Changes to a minibinder against a DUF7793 domain-containing protein

The target was a DUF7793 domain-containing protein from Flavobacteriaceae, possibly just one domain of it.

Target sequence: MFFKGSIMENIITYEHATLWTDTNGILFCKINNLDAHNKLDFKSAQLYLEAIIKLTNGVPMPFLIDLRDTKGTFSIAAAQLLSKKFNTLPLVVSTAYVVNSLSINLLIQSYKRIYDTKIPFEIFKDMTSAKNYCLKYMN

Starting binder sequence: MLLSKLRELMKKLLRLIKKMKGSEHVIEVYFYLFERLNDLDDELTKSGDDFDEDFFKFIEEFRRKQ

Folding the sequences together gives this model.
């Protein structure tokens, strides 16, 4: 018996982010900040990490982050926290970023250059390509 | 013109960040410029102009060399 329906029911919603899992075992995050001057701060990064820990429940998953139609940056403290936790805890096996703006693409590439992690990543323009990347890391 | 000057400044800051690992002040200035890029990206979208592909290639090349 294959039991995947309960994974899709795990959704945690915040003001500027929604995190969930699907029946394939992919962890998702949709960021929705429209104010270019808002930054992902340390407290929000802590909350998102807590959600990731809860949603993965001890099973590292491929992580898909949808950044289409979003704006902003992150604080240095938030960036440092995220990179440290992803390097030290087995939370995810890969990350796929979905972007539709040059500024966010450059932000992600800069983040990965400055706060290098051991986790494989790729940047995509569409959800289908990003999901295919995640599926390669399912085992 | 303004966009090209911003791109050159960002390239210089990124090289400086690599040279001075751990300097939070330089990193803060670098990421502050992304707020300006977000604003410019909106203007480019409204005007239909593409963002400079050369800067994108610079970032990709810089990332791969690290």
């Amino acid at each position: 018996m294959f039991f995947k329906g309960s994974i899709m029911e795990n959704i945690i919603t915040y003001e500027h982010a929604t995190l969930w899992t699907d029946t394939n075992g992919i962890l998702f995050c949709k960021i929705n900040n429209l104010d270019a001057h808002n930054k992902l701060d340390f407290k929000s990064a802590q909350l998102y990490l807590e959600a990731i820990i809860k949603l993965t429940n001890g099973v590292p998953m491929p992580f898909l982050i949808d950044l289409r139609d979003t704006k902003g940056t992150f604080s240095i403290a938030a960036a440092q926290l995220l990179s440290k936790k992803f390097n030290t805890l087995p939370l995810v096996v890969s990350t796929a970023y979905v972007v539709n703006s040059l500024s966010i693409n450059l932000l992600i590439q800069s983040y990965k250059r400055i706060y290098d992690t051991k986790i494989p990543f790729e940047i995509f323009k569409d959800m289908t390509s990003a999901k295919n990347y995640c599926l390669k890391y399912m085992n | 013109m303004l966009l090209s000057k911003l791109r050159e400044l960002m390239k210089k800051l990124l090289r400086l960040i690599k040279k001075m690992k751990g300097s939070e002040h330089v990193i803060e200035v670098y990421f502050y410029l992304f707020e300006r890029l977000n604003d410019l990206d909106d203007e480019l979208t409204k005007s239909g102009d593409d963002f400079d592909e050369d800067f994108f290639k610079f970032i990709e090349e810089f990332r791969r060399k690290q």

Every structure described here, and every gain, loss or lack of effect, is a computed estimate rather than a measurement.

With E28I in place, predicted binding fell. Glu28, in the binder's second helix, had rested against the target's Ile76. Isoleucine might seem a natural partner for that greasy side chain, but the variant could not be placed reliably on the target, leaving no contacts to explain the loss. The starting design remained the parent.

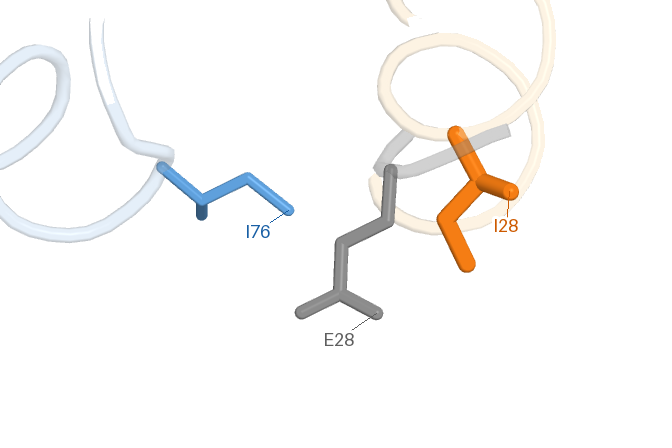
E28I beside the target's Ile76, with the old side chain in gray, the new one in orange and target residues in blue. Here and below, any dashes link polar atoms that lie close in one sampled model; some don't hold up in repeat predictions, and the text doesn't count them.

D41E, in the next round, was predicted to help binding. Further along the second helix, Asp41 had only grazed the target's Ser101, Leu102 and Ser103. Glutamate, one methylene longer, lay against Ser101 and Leu102 and hydrogen-bonded to the backbone of Leu102 and Ser103, as well as to the Ser103 side chain. A target helix begins here, and the exposed amides at the start of a helix suit a carboxylate, so the extra reach probably mattered. The binder also shifted, bringing its first helix onto the target's Leu102 and Leu106 while giving up some contact with Ile76 and Ile114. This variant became the parent.

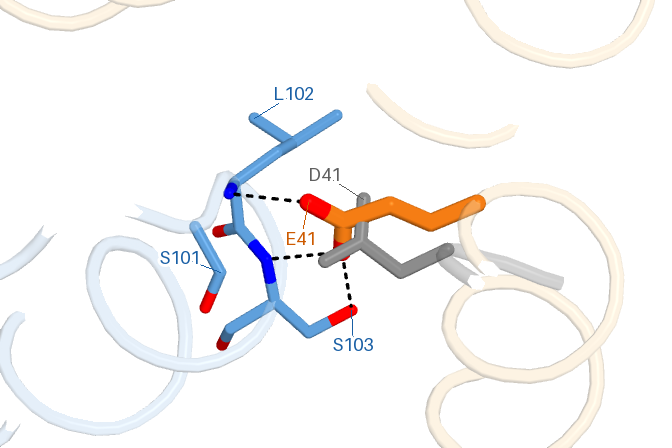
D41E with the target's Ser101, Leu102 and Ser103.

The E35F variant showed better predicted binding. Glu35, midway along the second helix, had hardly reached the target's His37. The phenylalanine spread across the target loop from Ala36 to Lys39 and onto Thr73, suggesting that a broad ring could use a surface the glutamate had left mostly bare. The pose moved again: the first helix let go of the target's Leu102 and Leu106, while the binder's Ile17 returned to Ile114 and its Glu24 engaged Ile76 and Gln80. E35F was carried forward.

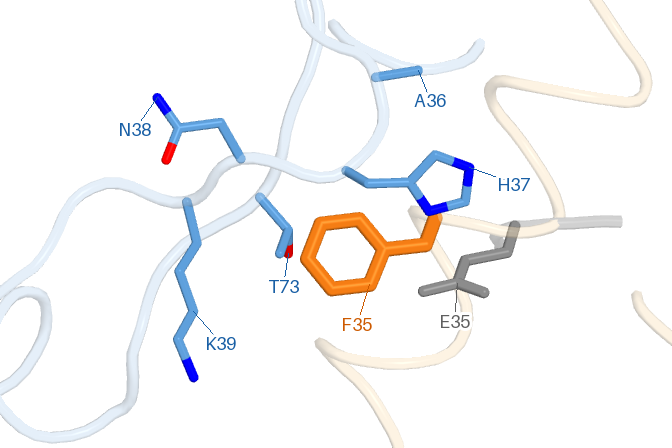
E35F with the target's Ala36, His37, Asn38, Lys39 and Thr73.

Predicted affinity after I59T stood far below that of the parent. Ile59, in the third helix, had covered the target's Leu102 and Leu106. The smaller, more polar threonine ended up against the target's Arg113 instead, hydrogen-bonding to it through the backbone. Elsewhere the binder's Asp42 lost its salt bridge to the target's Lys71, and its Phe56 left Leu102. The penalty may have reflected this wider rearrangement more than the threonine itself, and the change was dropped.

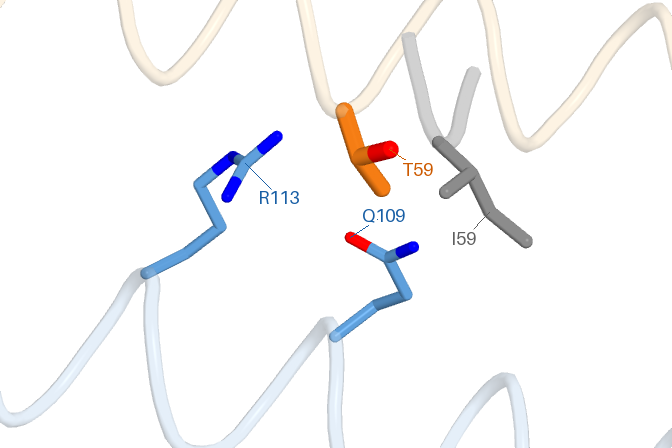
I59T near the target's Gln109 and Arg113, with the old binder laid onto the new pose.

With F56E/I59T in place, predicted binding fell. Both third-helix residues had leaned on the target's Leu102. Now Glu56 found no lasting partner, Thr59 only brushed the target's Gln109, and the salt bridge to Lys71 again disappeared. Polar side chains were plausibly poor cover for the leucine in this pose, although the contacts did not explain why the pair cost less than I59T alone. Neither change was kept.

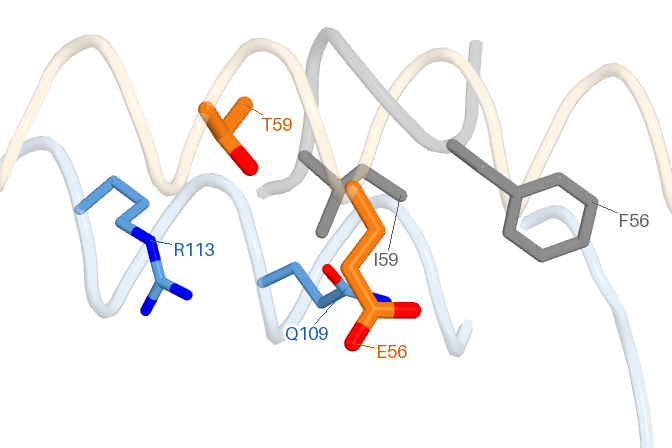
F56E/I59T near the target's Gln109 and Arg113, with the old binder laid onto the new pose.

D52P was predicted to hurt binding badly. Asp52 sat in the loop between the binder's second and third helices and had no persistent contact with the target, yet the variant gave no dependable complex. Proline restricts the backbone and lacks an amide hydrogen, so it may have disturbed the loop that positions the third helix. The parent stayed as it was.

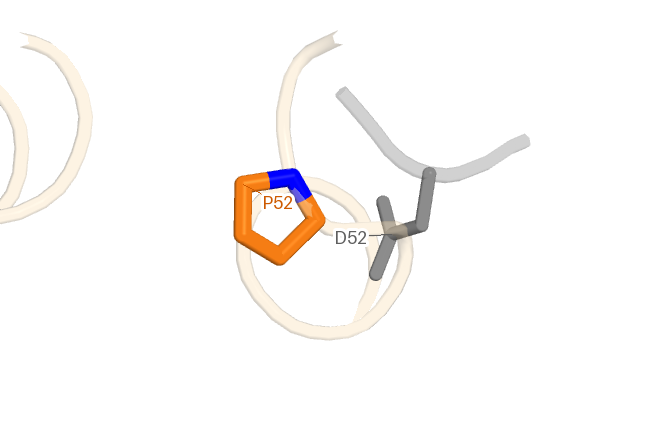
D52P, with the variant laid onto the earlier design's pose and no target residue close enough to be drawn.

The I27Q/F51I variant showed better predicted binding. Early in the second helix, Ile27 had lain among the target's Ile76, Ile114 and Tyr115. Glutamine kept those neighbors and added a hydrogen bond to Tyr115, a sensible match for a patch that is greasy but offers a hydroxyl. In the binder's loop, Ile51 touched the target's Leu102 just as Phe51 had. The binder's Leu6 and Met10 came back onto Leu102, while its Phe58 and Phe62 lost some packing. Neither change was tested alone, so the gain belonged to the pair, and both entered the parent.

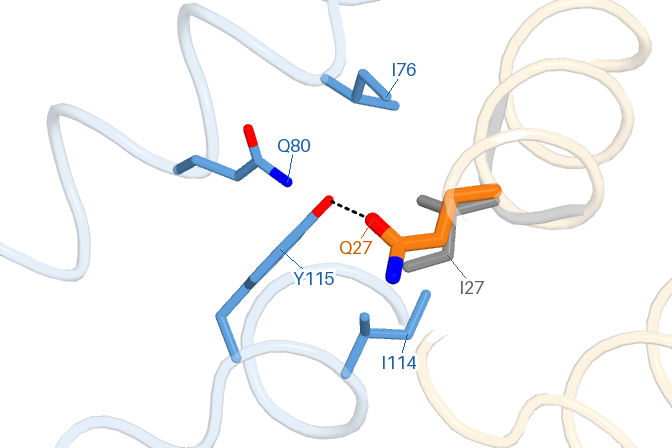
I27Q with the target's Ile76, Gln80, Ile114 and Tyr115.

Predicted affinity after I59T/E60D stood about level with that of the parent. By now the binder's Ile59 reached the target's Leu102, Asn105, Leu106 and Gln109. Threonine held on to Asn105 and Leu106 and hydrogen-bonded to Asn105, which may have offset the lost packing. Next door, Glu60 had made no stable contact, and Asp60 merely skimmed the target's Gln109. The pair was not adopted.

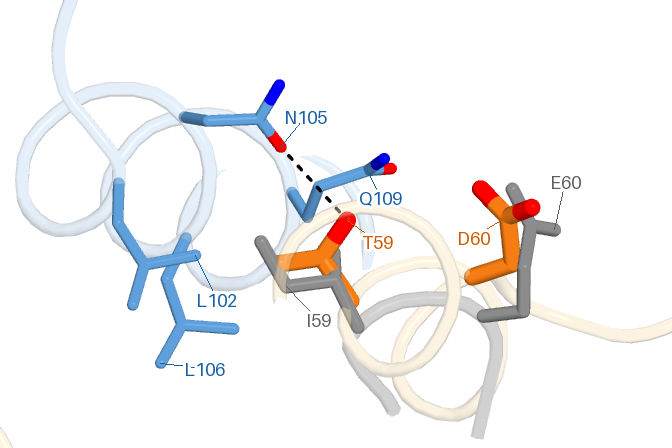
I59T/E60D with the target's Leu102, Asn105, Leu106 and Gln109.

With I59T alone in place on this newer parent, predicted binding stayed roughly level. Thr59 again traded some of the isoleucine's packing for a hydrogen bond to the target's Asn105 while staying on Leu106, so E60D had evidently made little difference. The same change had been very costly earlier, when the threonine landed by Arg113. Its effect seemed to depend on the surrounding sequence and on where the third helix settled. The parent kept Ile59.

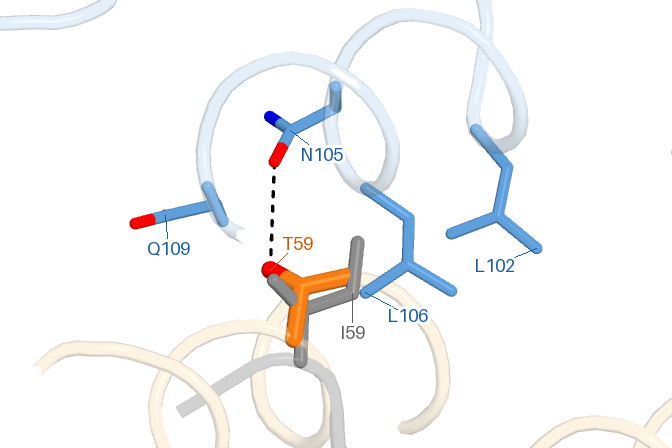
I59T with the target's Leu102, Asn105, Leu106 and Gln109.

L37F was predicted to hurt binding. Leu37, in the second helix, had sat against the target's Ser103 and hydrogen-bonded to it through the backbone. Phenylalanine reached further, to Leu102 and Leu106, but that bond vanished, the binder's Leu6 and Met10 left Leu102, and its Ile17 left the target's Ile114. The ring probably took up room that neighboring side chains had used better, and it was not kept.

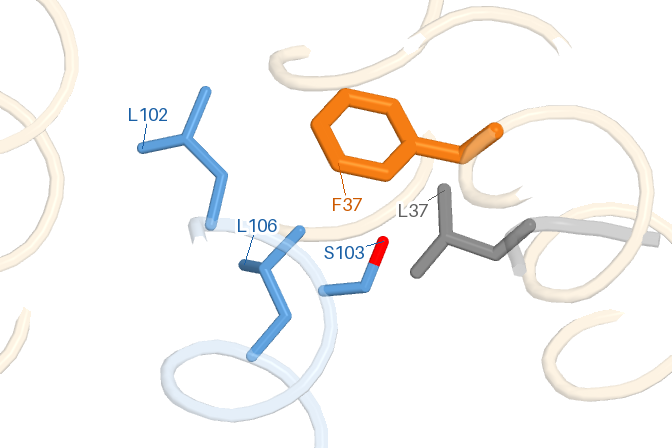
L37F with the target's Leu102, Ser103 and Leu106.

The F34L variant showed much poorer predicted binding. Phe34, at the center of the second helix, had rested on the target's Leu106 and Leu107, and leucine touched the same residues. The first helix, however, lost its hold on the target's Leu102 and Ser110. The local contacts did not account for so large a drop, though the bigger ring may have filled the space better and supported the helices around it. Phe34 stayed.

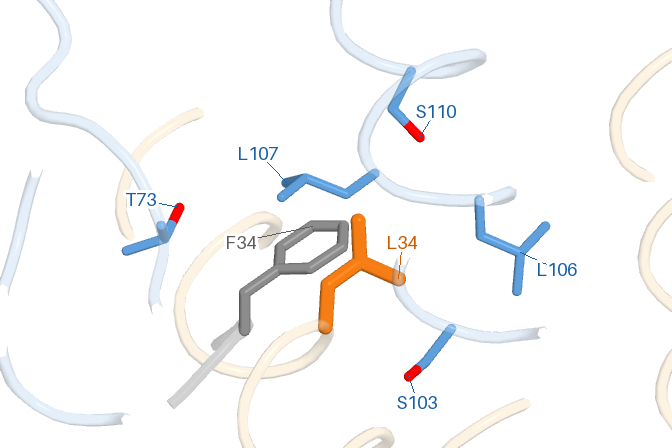
F34L with the target's Thr73, Ser103, Leu106, Leu107 and Ser110.

Predicted affinity after D42Y stood far below that of the parent. Asp42, late in the second helix, had formed a salt bridge with Lys71 in a target loop, and with tyrosine there no trustworthy pose emerged. Replacing the charge with a bulky neutral ring likely removed an anchor at this end of the interface. The change was discarded.

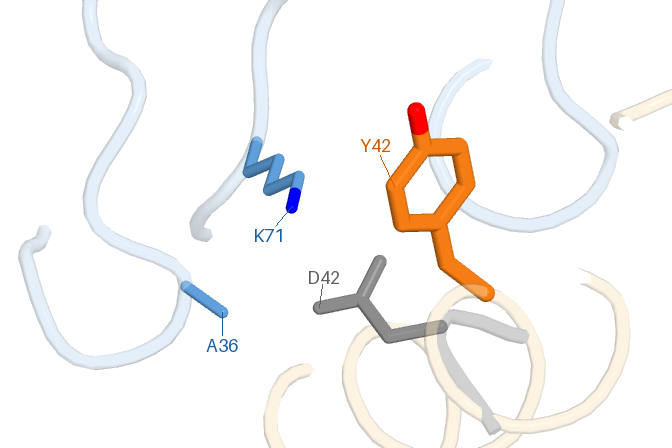
D42Y near the target's Ala36 and Lys71, with the variant laid onto the earlier design's pose.

With I17L in place, predicted binding fell. From the first helix, Ile17 had touched the target's Ser110, Arg113 and Ile114. Leucine lay on Gln109 and Ser110 instead, with a backbone hydrogen bond to Arg113. A new salt bridge joined the binder's Lys21 to the target's Asp116, but its Glu24 and Gln27 lost their hydrogen bonds to Gln80 and Tyr115. Since the two side chains are the same size, their different branching presumably altered the seating. Ile17 was retained.

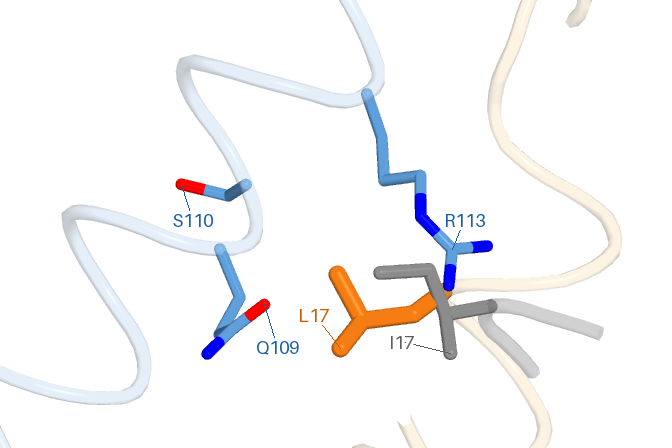
I17L near the target's Gln109, Ser110 and Arg113, with the old binder laid onto the new pose.

K18L was predicted to make little difference to binding. Lys18, also in the first helix, had been only marginally in touch with the target's Arg113, and the same was true of leucine. Removing a positive charge near an arginine might have helped, but the position was probably too peripheral. The hydrogen bonds to the target's Gln80 and Tyr115 disappeared here too, so their loss alone need not be costly. The parent was unchanged.

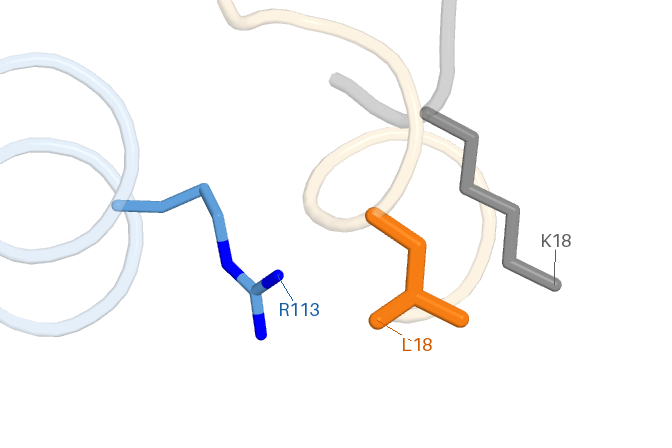
K18L with the target's Arg113.

The M10L/Q66H variant showed much poorer predicted binding. In the first helix, Met10 had lain on the target's Leu102, whereas Leu10 met Leu106. At the binder's C-terminus, Gln66 had been essentially free, and His66 made a backbone hydrogen bond to the target's Arg113. The binder also lost its Ile17 contact with Ile114 and its bonds to Gln80 and Tyr115. A less favorable seating may have been responsible, but the blame could not be assigned to either change, and both were dropped.

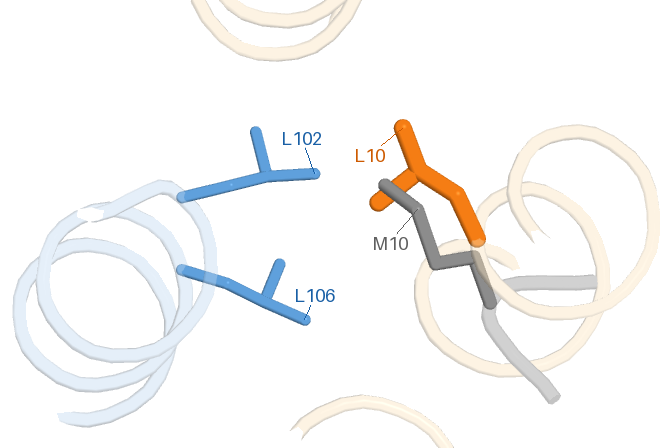
M10L with the target's Leu102 and Leu106.

Predicted affinity after N38G stood far below that of the parent. The binder's Asn38, in the second helix, had hydrogen-bonded to the backbone of the target's Gly72. The variant had no convincing placement. Glycine removes that side chain and also tends to weaken a helix, and either effect could have contributed. Asn38 was left in place.

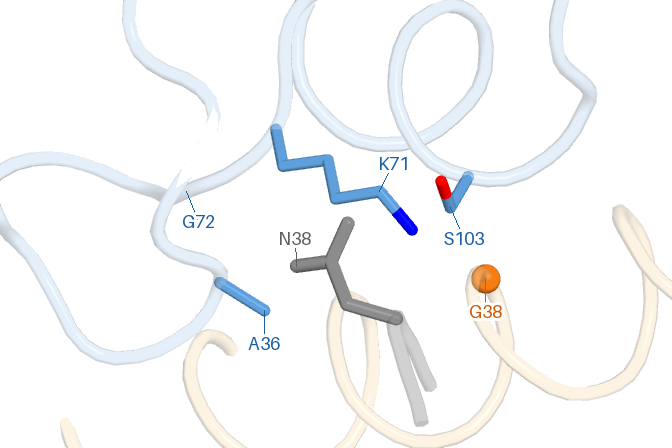
N38G with the target's Ala36, Lys71, Gly72 and Ser103.

With Y30F in place, predicted binding fell sharply. Tyr30, in the second helix, had lain against the target's Ser110 and Ile114 and hydrogen-bonded to Ser110. Phenylalanine lacks only the hydroxyl, yet the complex could no longer be modelled with confidence, which points to that group as important for locating the ring. The parent kept its tyrosine.

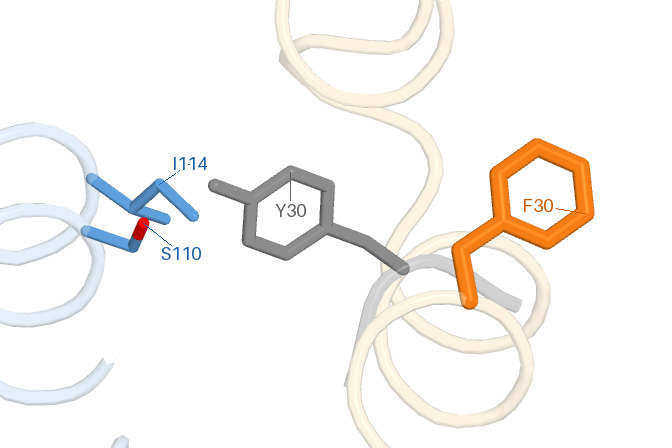
Y30F with the target's Ser110 and Ile114.

F31V was predicted to hurt binding severely. Phe31, in the second helix, had nestled among the target's Phe74, Leu107, Ser110, Ile114 and Tyr115, with a backbone hydrogen bond to Thr73. The valine variant found no reliable pose. So short a side chain presumably could not fill this largely hydrophobic pocket, and the change was rejected.

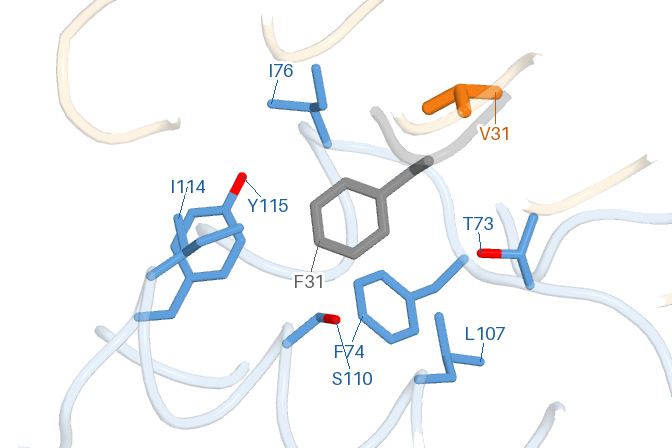
F31V with the target's Thr73, Phe74, Ile76, Leu107, Ser110, Ile114 and Tyr115.

The best design overall carried I27Q/E35F/D41E/F51I. It was predicted to bind far better than the starting design, and its interface was modelled with confidence.

Final binder sequence: MLLSKLRELMKKLLRLIKKMKGSEHVQEVYFYLFFRLNDLEDELTKSGDDIDEDFFKFIEEFRRKQ

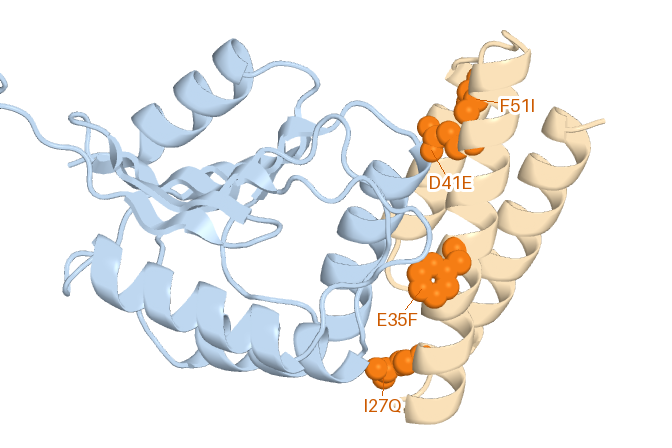
The whole final complex, with the target in pale blue, the binder in pale orange and the side chains that differ from the start as orange spheres.

For this target, the predictions favored a binder whose second helix carried the interface with large aromatic side chains. The binder's Phe31 filled the pocket around the target's Phe74, Leu107 and Ile114, Phe34 covered Leu106 and Leu107, Phe35 lay on the loop around His37, and Tyr30 offered a hydroxyl to Ser110. They also favored well-placed polar groups on that helix: a glutamate at 41 long enough to reach the backbone of the target's Leu102 and Ser103, an aspartate at 42 for Lys71, and an asparagine at 38 for Gly72. Gln27 beside the target's Tyr115 and Ile51 on its Leu102 were supported only as a pair.

On the flanks, the predictions preferred isoleucine at binder position 17 and leucine at 37, while position 18 tolerated leucine and 59 accepted threonine only in the later parent. They argued against shrinking the central aromatics, removing the polar anchors, or putting proline at 52 in the loop. Nor did they reward hydrophobic bulk for its own sake: it helped at 35, where a target surface lay mostly unused, but hurt at 28, 37 and 42.